# Nanobody variants against archaeal Rpo6

One helical arginine stands out on the target, the archaeal DNA-directed RNA polymerase subunit Rpo6. The starting nanobody's CDR3 meets it with nonpolar side chains, backbone hydrogen bonds and a salt bridge. All structures and outcomes here are predictions, with no affinity measurements behind them.

Target sequence: MHRTVVEKSKEGFEKPSKKISIGPPRLTKYEKARIVGARALQISMGAPILVKLPENIKDPVEIALYELEKGVLPITVRRKLPDGTYQDIPLKWLLEKSE

Starting nanobody: QVQLVETGGGLVQPGGSLRLSCTASGFSFSSSEMNWVRQAPGKGLEWLSGIYGDGSEQYYADSVKGRFTISRDNAKNTLYLQMNSLQPDDTAVYFCAKLDIIIKTPDGSYQDPDYWGQGTQVTVSS

Co-folded model of the target and the binder:
Amino acid sequence: MHRTVVEKSKEGFEKPSKKISIGPPRLTKYEKARIVGARALQISMGAPILVKLPENIKDPVEIALYELEKGVLPITVRRKLPDGTYQDIPLKWLLEKSE
Amino acid sequence: QVQLVETGGGLVQPGGSLRLSCTASGFSFSSSEMNWVRQAPGKGLEWLSGIYGDGSEQYYADSVKGRFTISRDNAKNTLYLQMNSLQPDDTAVYFCAKLDIIIKTPDGSYQDPDYWGQGTQVTVSS
């Protein structure tokens, strides 16, 4: 039986086991669209860009996608159940890439 | 106005099967990721399964993987959960849900509303 992981303050001082209890262990298409949309809006309003861009990337949506692919966005995804239970998941845990 | 209505619950013996249905209205069902969650007596909610709006990918919690199958029929605005090999600890109220996510950035949070139904009772007992 998988336990719903409720983040505790004391366990926050150590990196969790990367156990994701709500939703899949990766970023979904919906989540990706939401993240890119939110970041692109910030960029179009003048937010600083968090990576060095290739010379051919200038559109805010393309910039946001590039930042997402580089894993530099300081974003937490909260996956929430209807009773208010939630898990805060660092975006980096949801990105499928080698470290 | 959004409605999600679960049906198909009931009493079943251990090892048995049930198929739950959830009829959706009031939002773009075919573009929405949908989920099943459950609440056992005296416990909190447990996420069980999710499916993309186009049905192209399905996900399961380890506790139900291999026994439960999520599916959808977008022409009928209906979400399904086929439950096999049911055991007493599967006894719960089962909800279909369009779950909210919150994108938290240093500059603010971005949230959409979630929706869920009233649930259907599943009881597994000899």

Numbering is sequential along each chain and follows no antibody scheme. The arginine is target Arg34. Each candidate is compared with the incumbent, the best design so far.

## CDR3 along the target's strand and helix

Lys104→Val with Asp112→Gly, both in CDR3, ranks lower than the starting design. Binder Lys104 forms a salt bridge with target Asp88, while Asp112 pairs with target Arg34 and hydrogen-bonds to target Tyr30. The candidate has no reliably placed complex. Losing either charge could explain the result.

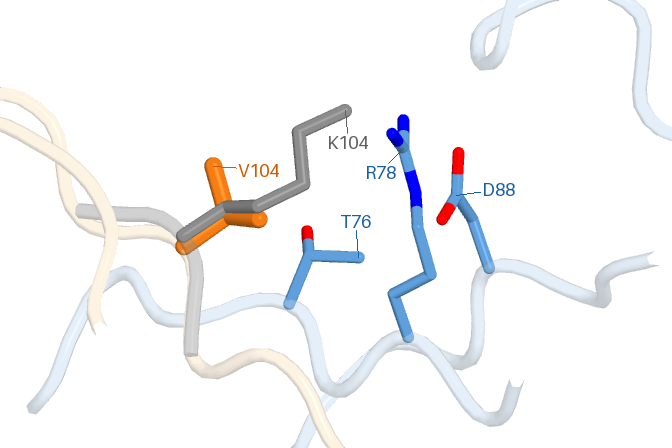
Lys104→Val, with the old side chain gray, the new one orange, and target Thr76, Arg78 and Asp88 blue. In every panel, a dashed line is a polar contact in that particular model; a bond that most other predictions lack is treated as absent in the text.

Tyr110→Trp is predicted to be deleterious. The tyrosine rests against target Ala38 and hydrogen-bonds to target Gln42, while its backbone engages Arg34. Tryptophan leaves the docking uncertain, perhaps because it is bulkier and lacks the hydroxyl.

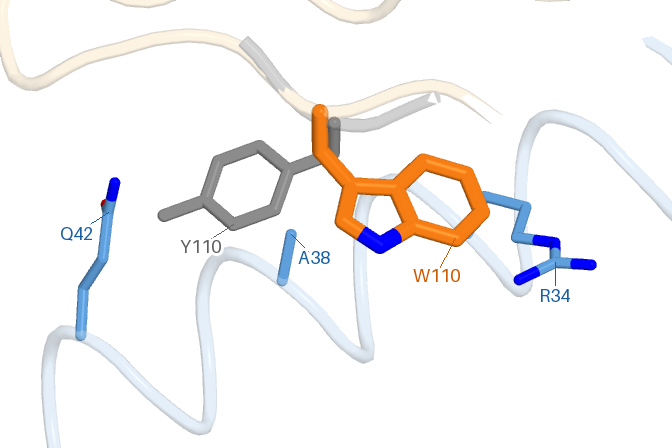
Tyr110→Trp beside target Arg34, Ala38 and Gln42.

Ile102→Val is predicted to be neutral and is not kept. Both residues touch target Arg78 and pair with its backbone, so the extra carbon seems dispensable. The hydrogen bond from binder Tyr110 to target Gln42 disappears without evident cost.

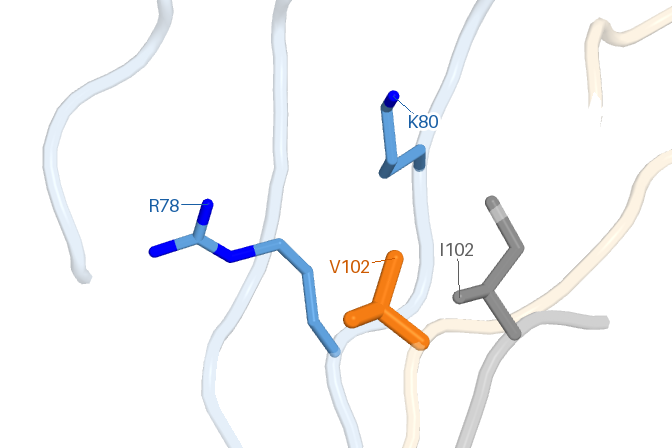
Ile102→Val beside target Arg78 and Lys80.

Thr105→Leu ranks lower. Threonine hydrogen-bonds to target Gln42 and lies against target Ile75. Leucine gives no dependable binding geometry, suggesting that a small side chain fits better between helix and loop.

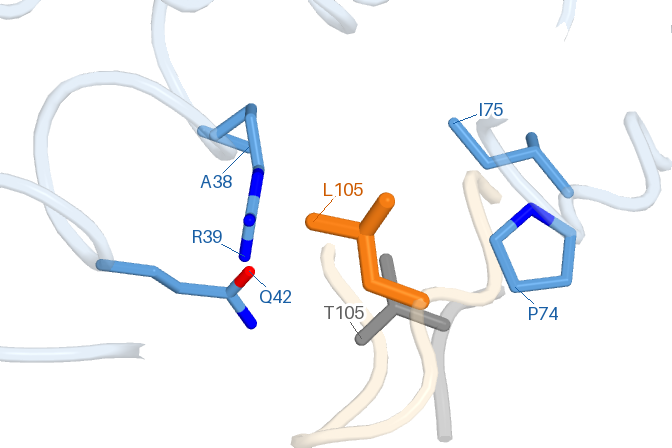
Thr105→Leu among target Ala38, Arg39, Gln42, Pro74 and Ile75.

Ile102→Leu is predicted to be deleterious in the starting design. The candidate's placement is too doubtful to show whether isoleucine's contacts with target Arg78 survive. Isoleucine and valine are β-branched and favor strands, but the contacts establish no cause.

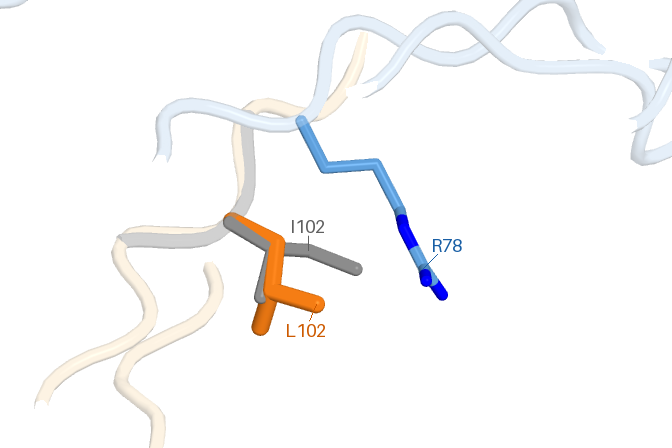
Ile102→Leu next to target Arg78.

## CDR1 and CDR2 at the loop before the helix

Tyr59→Leu, in CDR2, ranks far lower. The tyrosine lies against target Pro24 and Thr28, and no convincing complex emerges with leucine. Aromatic rings stack well on proline, which may be what leucine cannot supply.

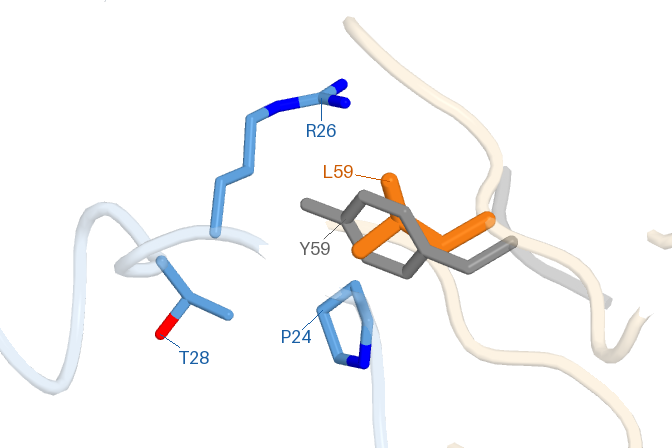
Tyr59→Leu beside target Pro24, Arg26 and Thr28.

Glu33→Asp in CDR1, together with Tyr59→Arg, is predicted to be strongly deleterious. Both original residues touch target Thr28, and Glu33 hydrogen-bonds to it. The new contacts are unresolved. Aspartate may fall short, or arginine may be repelled by target Arg26, and the two effects cannot be separated.

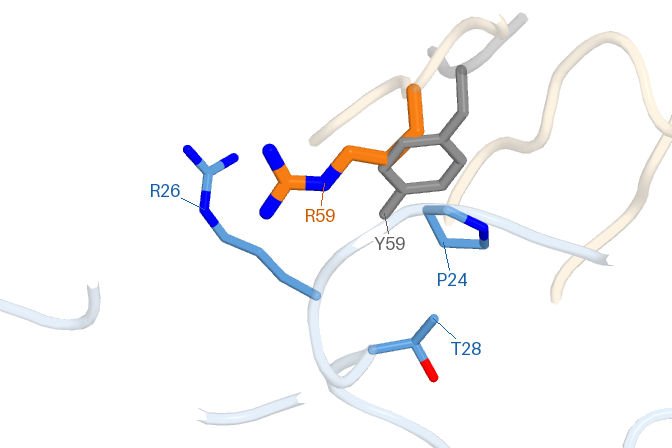
Tyr59→Arg beside target Pro24, Arg26 and Thr28.

## The CDR3 strand

Ile101→Val ranks higher and becomes the incumbent. Isoleucine contacts target Tyr30, Glu31, Arg34 and Arg79. Valine keeps only the Glu31 contact and the backbone hydrogen bond to Arg34. No added contact explains the gain, though a smaller β-branched residue may sit more easily in a crowded spot.

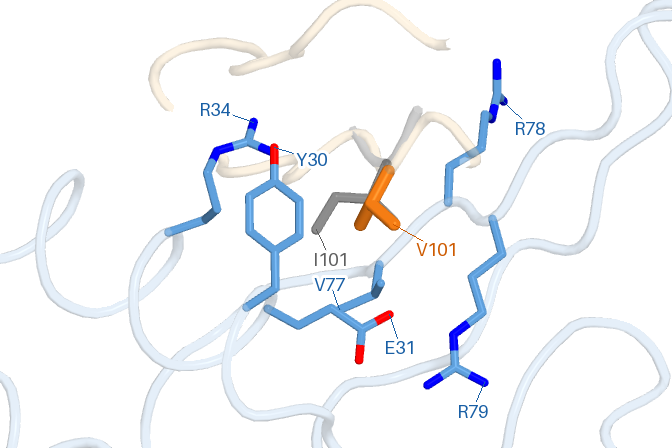
Ile101→Val among target Tyr30, Glu31, Arg34 and Arg79.

Leu99→Asp, made on the Val101 incumbent, ranks far lower. Leucine covers target Leu81 and Pro82, whereas the aspartate candidate cannot be placed with confidence. A carboxylate would probably shed water at this nonpolar patch without gaining a partner.

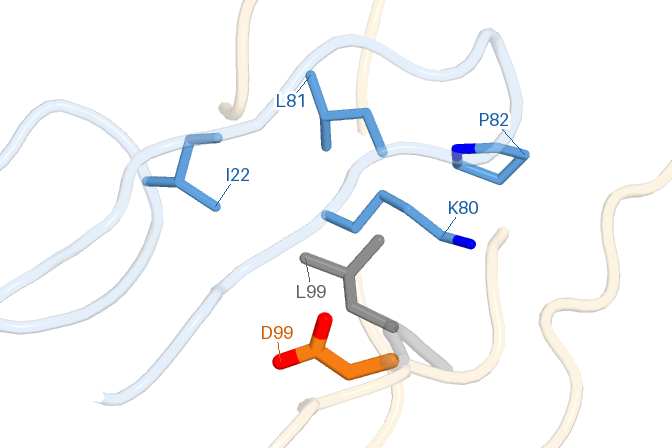
Leu99→Asp near target Ile22, Lys80, Leu81 and Pro82.

Lys104→Glu is predicted to be highly deleterious. Lysine lies along target Thr76 and Arg78 and forms a salt bridge with target Asp88. Glutamate might seem a better neighbor for Arg78, yet it yields no trustworthy complex. The pairing with Asp88 appears to outweigh the nearby like charge, consistent with the earlier candidate containing Val104.

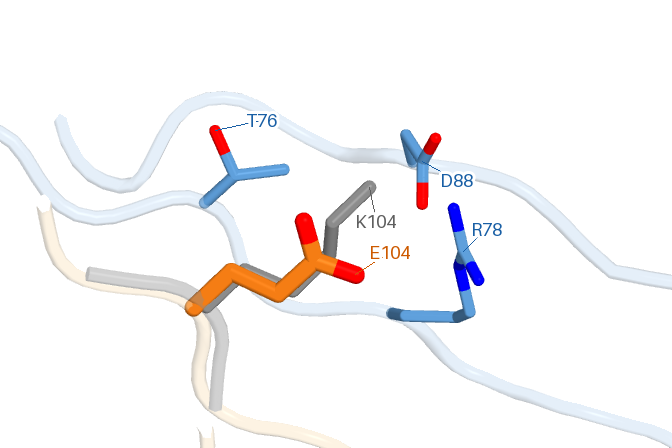
Lys104→Glu beside target Thr76, Arg78 and Asp88.

## Around the two ends of the helix

Tyr52→Lys, in CDR2, ranks far lower. The incumbent's tyrosine touches target Thr28 and Lys29, and with lysine the binding mode is unclear. Repulsion from target Lys29 is a plausible cause.

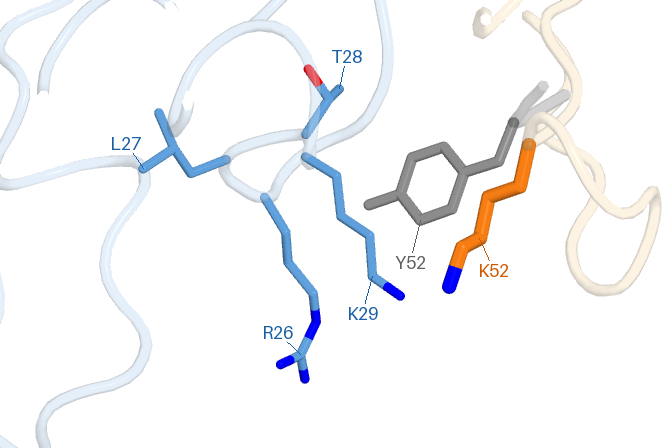
Tyr52→Lys near target Arg26, Leu27, Thr28 and Lys29.

Glu33→Ile with Leu99→Glu is predicted to be strongly deleterious. Binder Glu33 hydrogen-bonds to target Thr28 and the backbone of target Tyr30, which an isoleucine side chain cannot do. Glutamate at 99 brings charge to where leucine meets target Leu81 and Pro82. The prediction settles on no firm arrangement, and either mutation could be responsible.

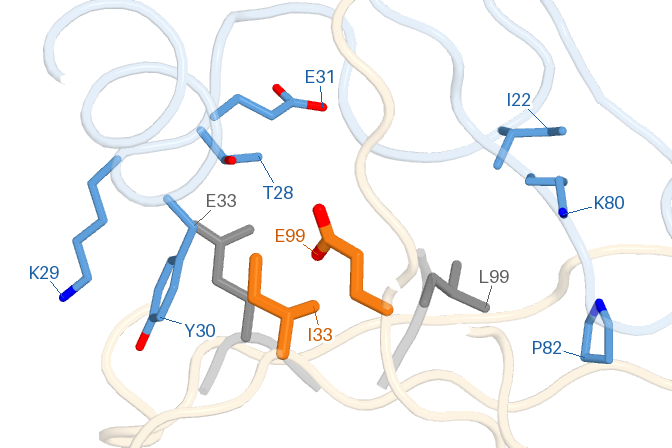
Glu33→Ile and Leu99→Glu with target residues including Thr28, Tyr30, Lys80 and Pro82.

Thr105→Asn, in CDR3, ranks far lower. In this incumbent, threonine touches target Ile75 but shows no hydrogen bond to target Gln42. Asparagine's contacts cannot be assigned reliably. Polarity alone seems insufficient, and threonine's compact, branched shape may matter.

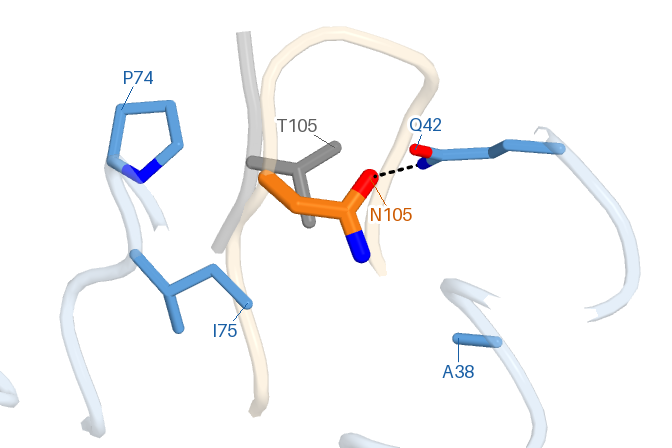
Thr105→Asn among target Ala38, Gln42, Pro74 and Ile75.

With Tyr52→Trp, the candidate ranks lower. The ring's contacts shift from target Thr28 and Lys29 to Lys29 and Tyr30. Binder Trp47 gains contact with target Pro24, and binder Tyr59 gains a hydrogen bond to the target Lys29 backbone. However, binder Asp100 loses its backbone pairing with target Lys80, so accommodating the larger ring may disturb the CDR3 strand.

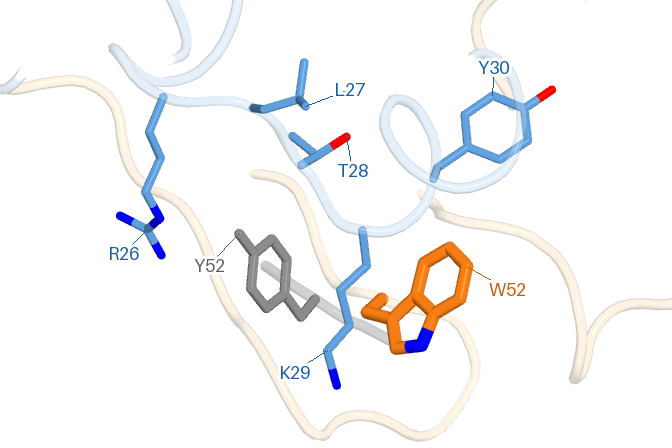
Tyr52→Trp beside target Arg26 through Tyr30.

Asp107→Tyr with Gln111→Pro, both in CDR3, is predicted to be strongly beneficial, and both join Val101 in the incumbent. Aspartate only grazes target Gln42, whereas tyrosine lies against Gln42 and Ala47. Glutamine brushes target Arg34 and Lys80, and proline retains only a faint contact with Arg34. Binder Ile103 loses contact with target Val77. The ring may add useful buried surface and proline may stiffen the loop, but neither is tested alone.

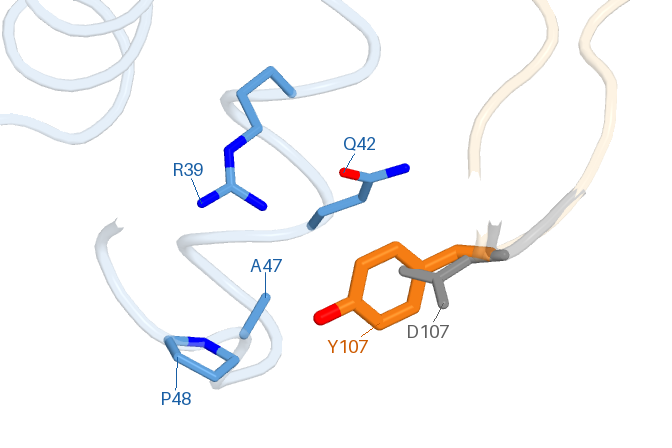
Asp107→Tyr near target Arg39, Gln42, Ala47 and Pro48.

## The CDR3 strand and its tip

Ile102→Leu, now on the incumbent carrying Val101, Tyr107 and Pro111, is predicted to be neutral and is not kept. Leucine preserves both the backbone pairing and the packing with target Arg78. Its earlier penalty therefore seems to depend on the surrounding sequence, and β-branching is no strict requirement here.

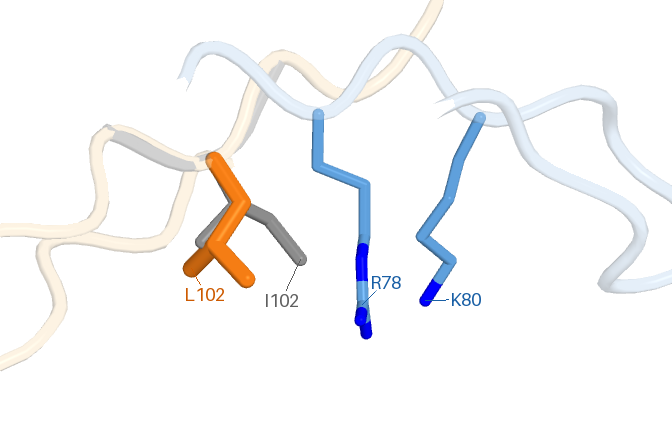
Ile102→Leu beside target Arg78 and Lys80.

Thr105→Leu on the same incumbent ranks lower. Leucine keeps contact with target Ile75 and spreads onto target Ala38, Arg39 and Gln42, but loses the hydrogen bond that threonine makes to Gln42 in this design. Binder Ile103 and Tyr107 also gain contact with target Val77 and Pro48, respectively. The extra packing apparently cannot replace threonine's combination of small size and a hydroxyl.

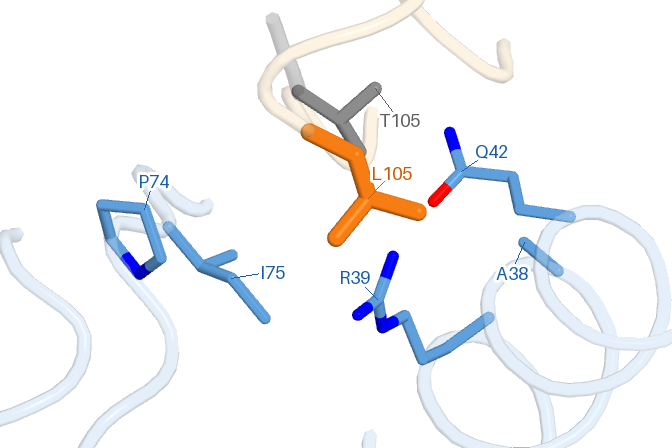
Thr105→Leu among target Ala38, Arg39, Gln42, Pro74 and Ile75.

## CDR2 at target Lys29

Tyr52→Ser ranks far higher and is carried forward. In the incumbent it replaces, tyrosine has no persistent target contact, whereas serine touches target Lys29. Binder Tyr59 gains a hydrogen bond to the Lys29 backbone, and binder Trp47 trades target Ile22 for Pro24. The same gains appear with Trp52, but serine preserves the backbone pairing of binder Asp100 with target Lys80. A small, uncharged residue may let CDR2 settle without disturbing CDR3.

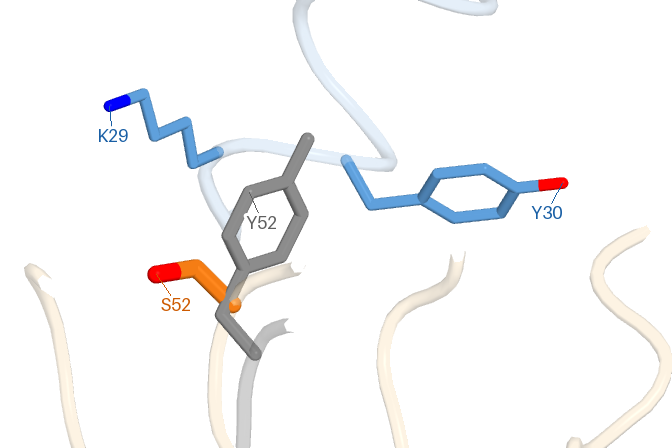
Tyr52→Ser beside target Lys29 and Tyr30.

## The whole interface

The best design overall carries Tyr52→Ser, Ile101→Val, Asp107→Tyr and Gln111→Pro. It ranks far higher than the start, and its interface is predicted with confidence.

Final nanobody: QVQLVETGGGLVQPGGSLRLSCTASGFSFSSSEMNWVRQAPGKGLEWLSGISGDGSEQYYADSVKGRFTISRDNAKNTLYLQMNSLQPDDTAVYFCAKLDVIIKTPYGSYPDPDYWGQGTQVTVSS

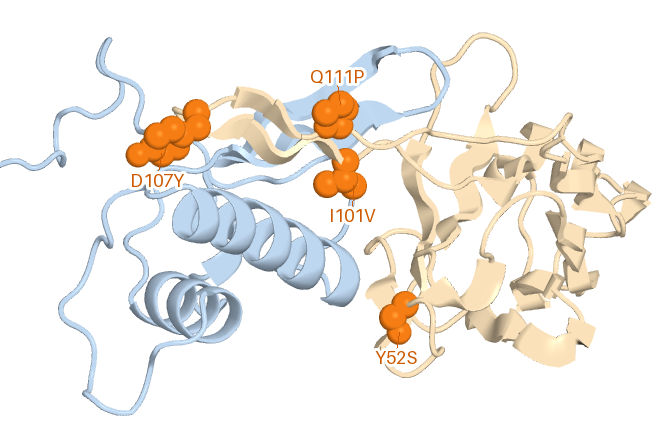
The final complex, with the target pale blue, the binder pale orange and side chains that differ from the start as orange spheres.

The predictions favor a CDR3 strand whose residues 100, 102 and 104 pair with the backbone of target Lys80, Arg78 and Thr76. Along this stretch of the binder they prefer nonpolar leucine at 99, compact valine at 101, lysine at 104 facing target Asp88, and threonine at 105. Position 102 is more tolerant of aliphatic swaps, depending on the background. Binder Tyr107 and Pro111 are favored as a pair, while Val101, Ile103, Tyr110, Pro111 and Asp112 surround target Arg34.

Outside CDR3, the favored binder has a small, neutral residue at 52 and an aromatic ring at 59. It keeps Glu33 against target Thr28, though that position is never varied alone. Framework residues Val37, Leu45 and Trp116, also untested, cover target Pro82.

The predictions disfavor acidic residues at binder positions 99 and 104, lysine at 52, tryptophan at 52 or 110, leucine or asparagine at 105, and loss of the ring at 59. At 52, 101 and 105, they prefer the compact side chain even when a larger one touches more of the target.